# Fitting a minibinder to a DUF4440 domain-containing protein

The binder covers a surface made of a short stretch of helix and several loops, one rich in glycine, on a bacterial DUF4440 domain-containing protein. The structures and effects on binding described here are a model's predictions, and none has been measured.

Target sequence: MTTNELDSAIEQSHAALAAILRGDPTLYQALYSDADDVTLGNPFGPYAHGRQKVDATVAGAASHYRDGEVTGIDLIANYVSDDLACIVEVERGRTKVGGGAELVPVALRVTSVFRLERGNWKLVHRHADPITAPRPAASVISE

Starting binder, 87 residues: MDVYAYADLMSEAVEAGDYGRARRLMRQQLDESVAEIRASGGARDMIERKTDGVSYVLWILQQSFAEDPRAMAVIAELERLAKERLN

Predicted complex (target, then binder):
Amino acid sequence: MTTNELDSAIEQSHAALAAILRGDPTLYQALYSDADDVTLGNPFGPYAHGRQKVDATVAGAASHYRDGEVTGIDLIANYVSDDLACIVEVERGRTKVGGGAELVPVALRVTSVFRLERGNWKLVHRHADPITAPRPAASVISE
Amino acid sequence: MDVYAYADLMSEAVEAGDYGRARRLMRQQLDESVAEIRASGGARDMIERKTDGVSYVLWILQQSFAEDPRAMAVIAELERLAKERLN
Repeated sequence: MTTNELDSAIEQSHAALAAILRGDPTLYQALYSDADDVTLGNPFGPYAHGRQKVDATVAGAASHYRDGEVTGIDLIANYVSDDLACIVEVERGRTKVGGGAELVPVALRVTSVFRLERGNWKLVHRHADPITAPRPAASVISE
Repeated sequence: MDVYAYADLMSEAVEAGDYGRARRLMRQQLDESVAEIRASGGARDMIERKTDGVSYVLWILQQSFAEDPRAMAVIAELERLAKERLN
């Protein structure tokens, strides 16, 4: 049950990403747990904490993408227990961003945490950053 | 100038507290957007694309400066200006 159902939740997350890249936030929002402890770290600012803030952040991100597609998912690692799973991936796609006329490539390092809730694996945390190529050493220095 | 450049330059201006420069950059983006809409003959897809571009820049600023009330007040002013010019 747990491994097969987890694989299904992960596949749903990839379908939900594809929908995001087309401008539709609803599948990704549906993956998230209804719990108030959920979080989303996108690459643009502080973490969203709590279901309503997470929903708003997903909707805002999706609203600026058009006509996109997933071009690859690289599974790096997963760490699976009975009721909590951490999935580490590189998400690759292309999409039109912010009214741009051309599909541009996007790539993010992603950590997703799923929690088993009443028999369903629900997303409780996503961290995503664009550090998919080398960066200067000074980039770790905070202001 | 493309939408990424506008987002980066406006973010730099807001981070530095140079709100005058942020306003000038938003006006520049709006002027260019309106000019492109007019050149297209008011094409619906061009209006949508340029509205999306301005909205994206504002959204990036909102994400980046969510915890800075002075910055958020300026961003709200820029949003109002954008709505007036594009609607």

Every mutation is in the binder. Each variant is made from the running best and compared with it, beginning with the starting design.

## Helix 3 and its neighbors

How does predicted binding shift, if at all, with Y4->F/I60->R? It shifts sharply downward. Y4, in helix 1, rests against target V97, and I60, in helix 3, against target F44. The variant has no reliable pose. Replacing a hydrophobic contact with a charge may be costly, though losing the Y4 hydroxyl could also matter.

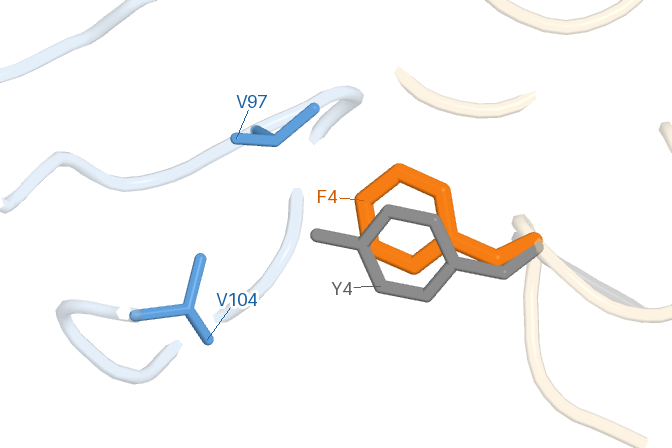
Y4->F overlaid on the earlier pose near target V97 and V104, with the old side chain gray, the new one orange and target residues blue. Only one of the repeated predictions is pictured each time, with dashes for its possible hydrogen bonds; the description keeps to bonds found in a majority of the models.

If only predicted gains count, does D52->Q/S55->T qualify? It doesn't; modelled binding drops steeply. In helix 3, D52 forms a salt bridge with target R66 and S55 hydrogen-bonds to target H64. Glutamine removes the charge and threonine adds a branch, and together they leave the placement uncertain.

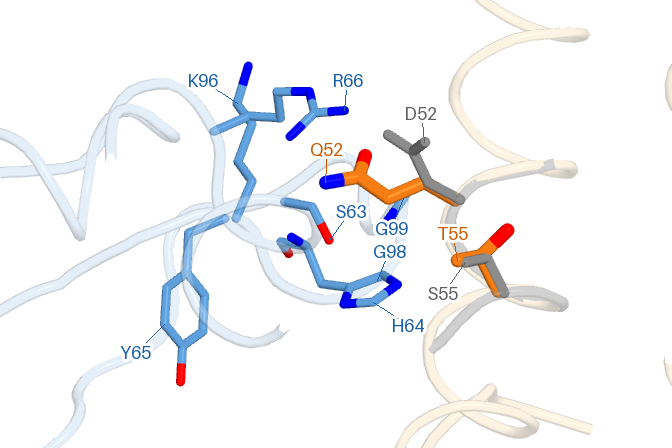
D52->Q/S55->T overlaid on the earlier pose near target H64, R66, G98 and G99.

Is V3->F/Y56->N predicted to outperform the running best? No, it badly underperforms. V3, in helix 1, only grazes the target, but Y56, in helix 3, lies against target H64, V97 and G98. No dependable pose emerges, perhaps because asparagine cannot cover the same area as a ring.

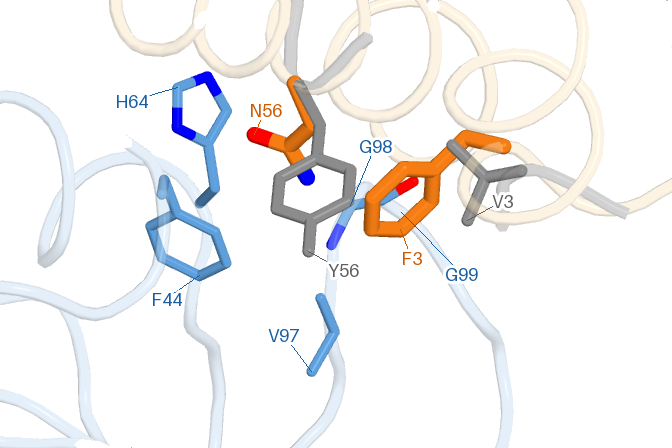
V3->F/Y56->N overlaid on the earlier pose near target F44, H64, V97 and G98.

Which way does computed binding move with Y56->L/I60->Y? It moves far downward. Leucine replaces the flat ring beside target H64, and tyrosine adds bulk beside target F44. The model cannot settle on a pose, which suggests that these sites need a particular shape as well as nonpolar surface.

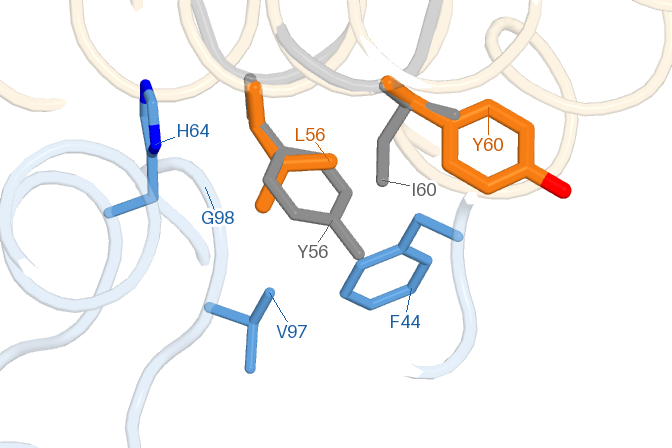
Y56->L/I60->Y overlaid on the earlier pose near target F44, H64, V97 and G98.

Does E48->N/W59->Y count as a predicted improvement? It doesn't; modelled binding goes down. Both sit in helix 3, where position 48 makes no lasting contact either way. W59 spans target F44, G60, A61 and H64. Tyrosine gains hydrogen bonds to the backbone of target T57 and A61 but loses F44, while binder S55 and Y56 lose their hydrogen bonds to target H64. The new bonds apparently fail to repay these losses.

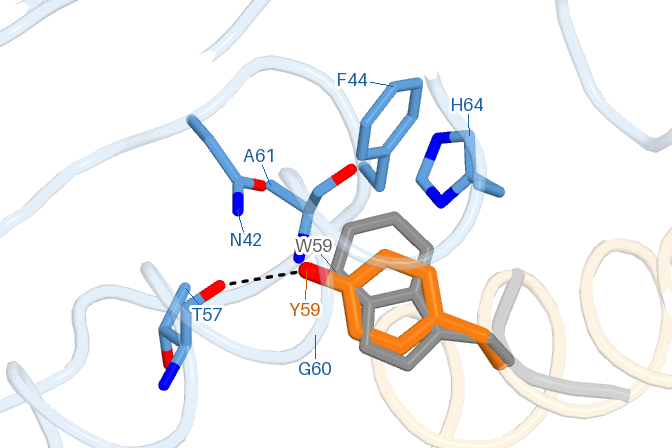
W59->Y among target F44, T57, G60, A61 and H64.

Does S55->P/Q63->R beat the running best in predicted binding? No, it falls far short, with no trustworthy pose. Proline cannot make the S55 hydrogen bond to target H64 and probably distorts helix 3. Further along that helix, arginine puts a charge where Q63 touches target F44.

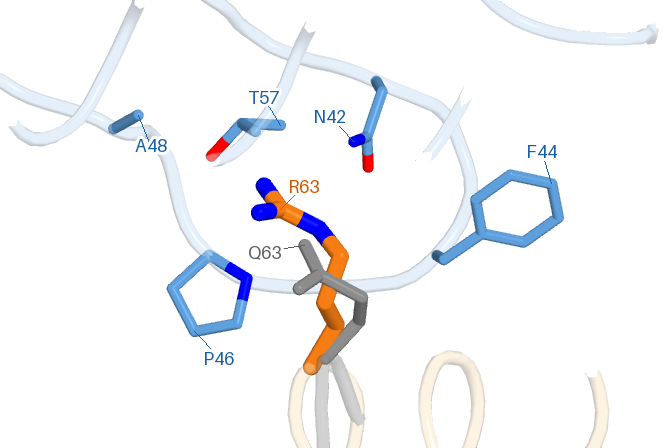
Q63->R overlaid on the earlier pose near target N42, F44, P46 and T57.

## The rim of the interface and beyond

What happens to predicted binding with Y4->R/R49->K? It falls sharply, and the pose becomes uncertain. Arginine is an unlikely partner for nonpolar target V97. In helix 3, R49 touches target G99 and A101 and hydrogen-bonds to the G99 backbone. Lysine keeps the charge but lacks the broad guanidinium group that may secure this fit.

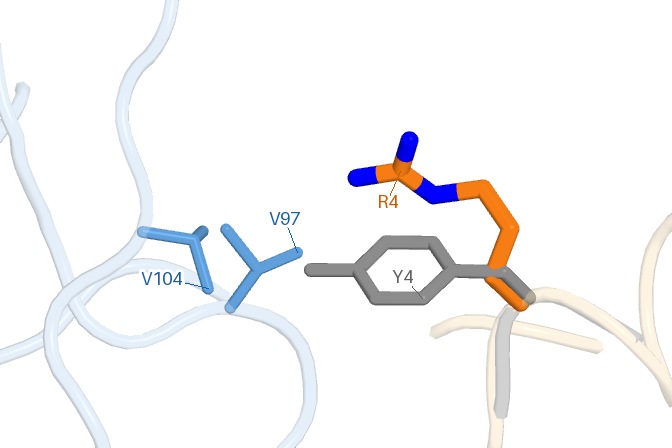
Y4->R overlaid on the earlier pose near target V97 and V104.

Does E15->Q/R27->E qualify as a computed gain? It qualifies; predicted binding goes up, and this variant becomes the running best. Position 15, in helix 1, only brushes target E143 before and after, and position 27, in helix 2, has no lasting contact. Neutralizing E15 might ease repulsion from the target's glutamate, but the contacts do not explain the gain.

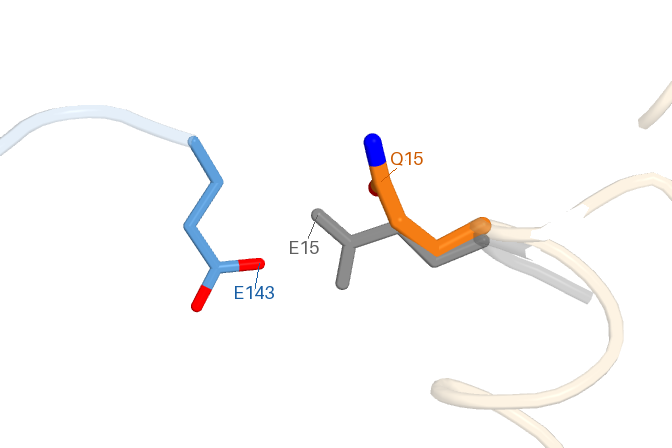
E15->Q near target E143.

Is R49->E/E67->F expected to bind better than the running best? No, it is predicted to be much weaker. Phenylalanine at loop position 67 still meets target P46. Glutamate at 49 still touches target G99 but loses the backbone hydrogen bond and the contact with target A101. That is a plausible cause, since a carboxylate cannot donate hydrogen bonds as arginine does.

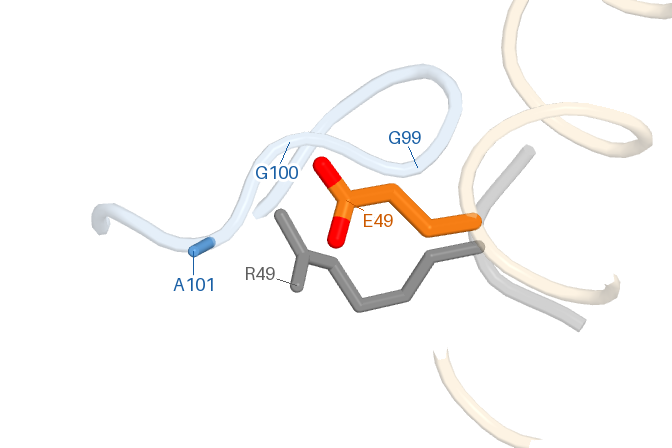
R49->E beside target G99, G100 and A101.

How does modelled binding shift with Y4->L/E67->D? It shifts upward, and both mutations join the running best. L4 only skims target V97, while D67 retains the contact with target P46. Binder D52 gives up its salt bridge to target R66, settles against target G98 and G99, and hydrogen-bonds to the G99 backbone. Binder S55 loses its bond to target H64. The smaller side chains may let helix 3 sit better against the loop, though neither can be credited alone.

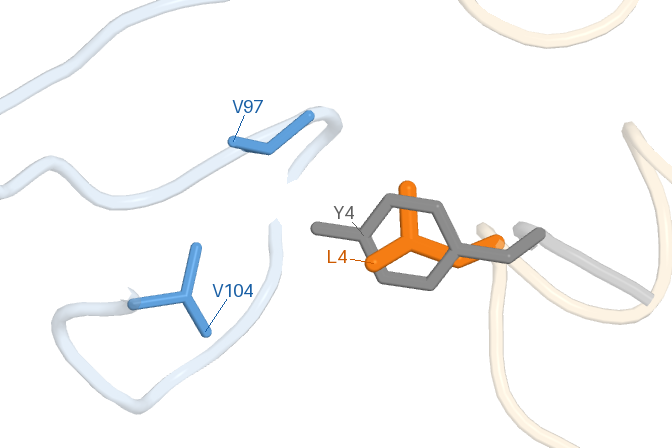
Y4->L near target V97 and V104.

Counting only predicted gains, does V74->H/E84->R make the cut? It doesn't; computed binding is about flat, so the running best stands. Both positions lie in helix 4, without lasting target contact before or after, which probably explains the indifference.

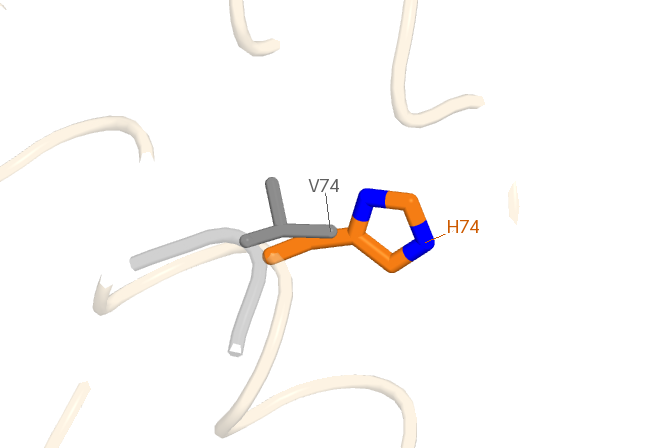
V74->H, with no target residue close enough to be drawn.

## The glycine-rich loop

Does D52->E/Y56->F outperform the running best in the model? No, it underperforms. F56 keeps tyrosine's contacts with target H64, V97 and G98. The longer E52 forms a salt bridge with target R66, and binder S55 regains its bond to target H64, but the D52 hydrogen bonds to target H64 and G99 disappear. Aspartate's shorter reach may suit this spot, although the missing Y56 hydroxyl could contribute.

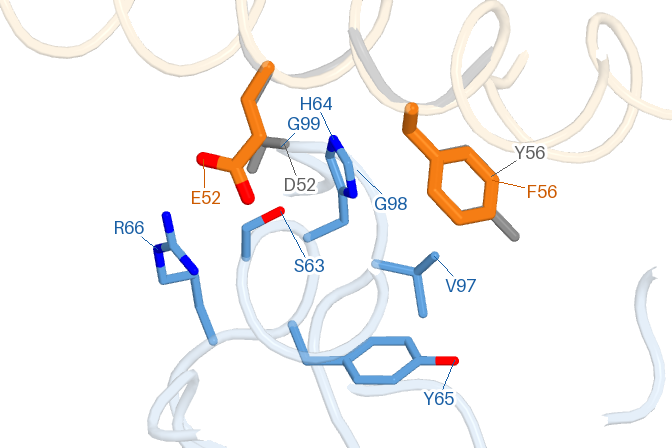
D52->E/Y56->F near target H64, R66, V97, G98 and G99.

Where does predicted binding go with R49->Y/S55->M? It goes far down, and no convincing pose remains. Tyrosine may be unable to reproduce arginine's hydrogen bond to target G99. Methionine adds bulk where S55 now only grazes target H64.

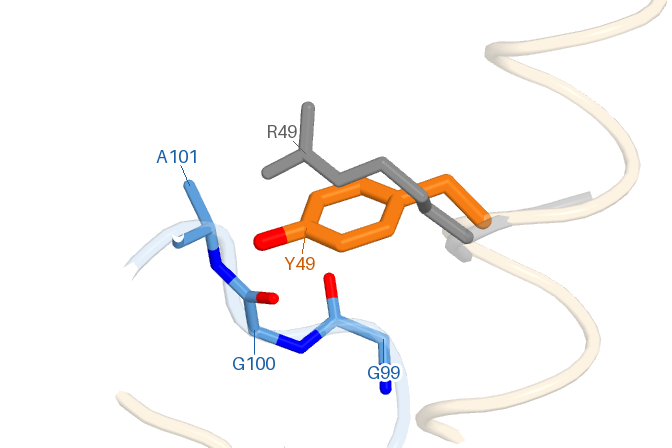
R49->Y overlaid on the earlier pose near target G99, G100 and A101.

Does Q15->K/D52->P earn a place on predicted binding? It doesn't; the computed loss is large and the placement unreliable. Q15 has only slight contact with target E143, so suspicion falls on proline, which cannot make the D52 hydrogen bonds to target H64 and G99 and may kink helix 3.

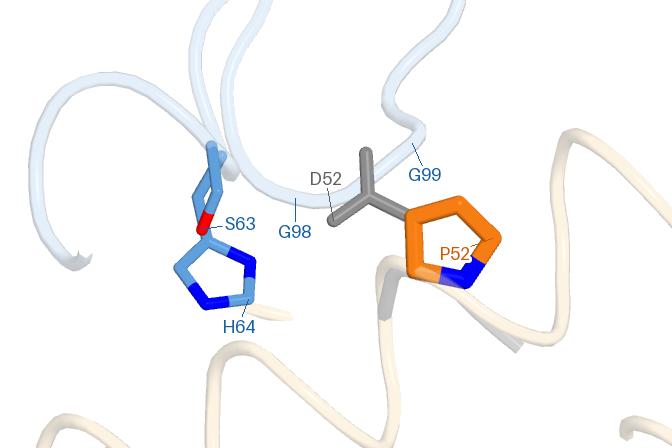
D52->P overlaid on the earlier pose near target S63, H64, G98 and G99.

## Around target F44

Is W59->S/Q63->E predicted to surpass the running best? No, it trails far behind, without a credible pose. Serine probably leaves a gap where tryptophan covers target F44, G60, A61 and H64. Glutamate adds a charge where Q63 lightly touches the target's F44 loop.

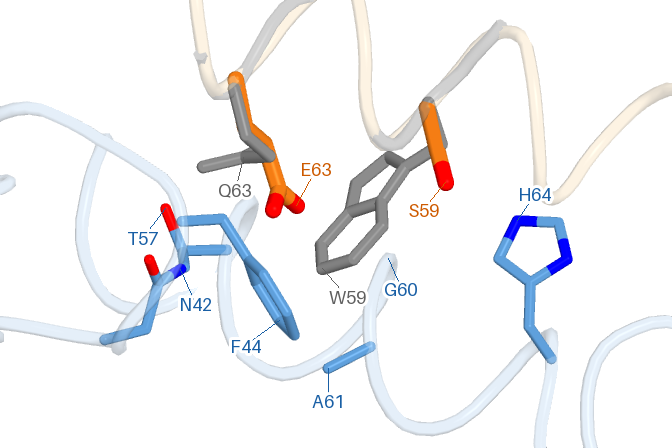
W59->S/Q63->E overlaid on the earlier pose near target F44, G60, A61 and H64.

How does expected binding respond to D52->K/S64->D? It plunges, and the model finds no firm placement. Lysine reverses the charge beside target H64 and G99. In helix 3, aspartate replaces S64, which hydrogen-bonds to the backbone of target F44. Either could break a polar anchor.

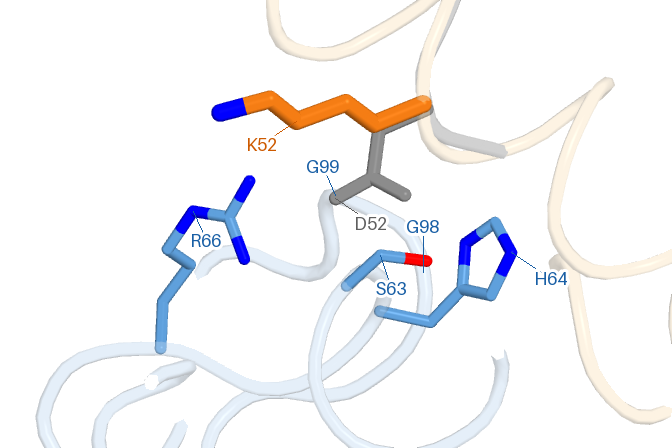
D52->K overlaid on the earlier pose near target H64, R66, G98 and G99.

Does L9->E/Q63->F qualify as a predicted gain? It doesn't; modelled binding goes far down. F63 presses against target N42, F44, G45, P46 and T57, which glutamine only brushes, and binder V3 gains contact with target G98. However, binder D52 leaves target G98 and G99 for target R66, as binder S55 bonds to target H64 again. The ring may tilt the binder, or glutamate at 9, in helix 1 and without lasting target contact, may disturb its fold.

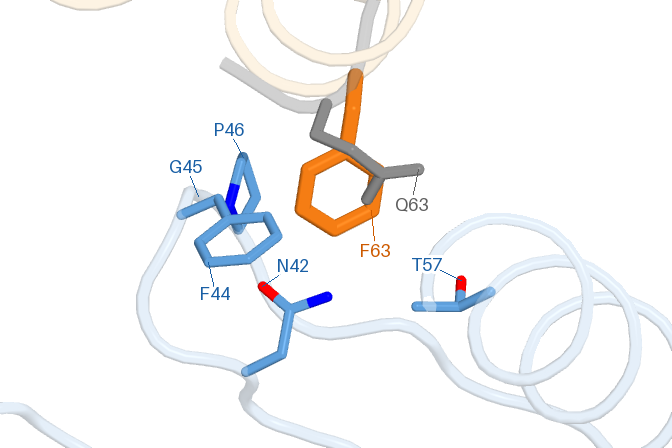
Q63->F among target N42, F44, G45, P46 and T57.

## What this target wants

The overall best carries Y4->L/E15->Q/R27->E/E67->D. It is predicted to bind far better than the starting design, and the model is confident in its interface.

Final binder: MDVLAYADLMSEAVQAGDYGRARRLMEQQLDESVAEIRASGGARDMIERKTDGVSYVLWILQQSFADDPRAMAVIAELERLAKERLN

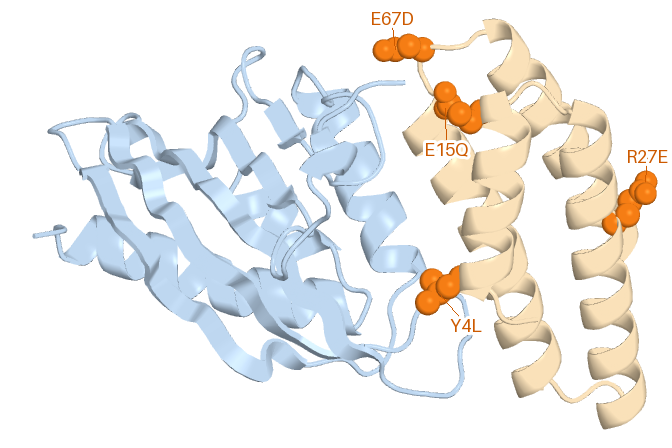
The whole final complex, with the target pale blue, the binder pale orange and side chains that differ from the start as orange spheres.

The predictions favor an interface carried by binder helix 3. At one end, they favor arginine at 49 and aspartate at 52, both hydrogen-bonded to the backbone of target G99, and glycine at 53, whose backbone bonds to that of target G98. The middle calls for broad rings, with Y56 against target H64 and V97 and W59 reaching from target F44 to H64. At the other end, hydrophobic I60 and small, polar S64 meet target F44, and loop residue D67 rests on target P46.

The predictions argue against proline in helix 3, smaller side chains at 56 or 59, and extra bulk or charge at 60 or 63. Added contacts do not guarantee a predicted gain, and the improvements come from changes at or beyond the rim. Because mutations come in pairs, each single-position preference remains an inference.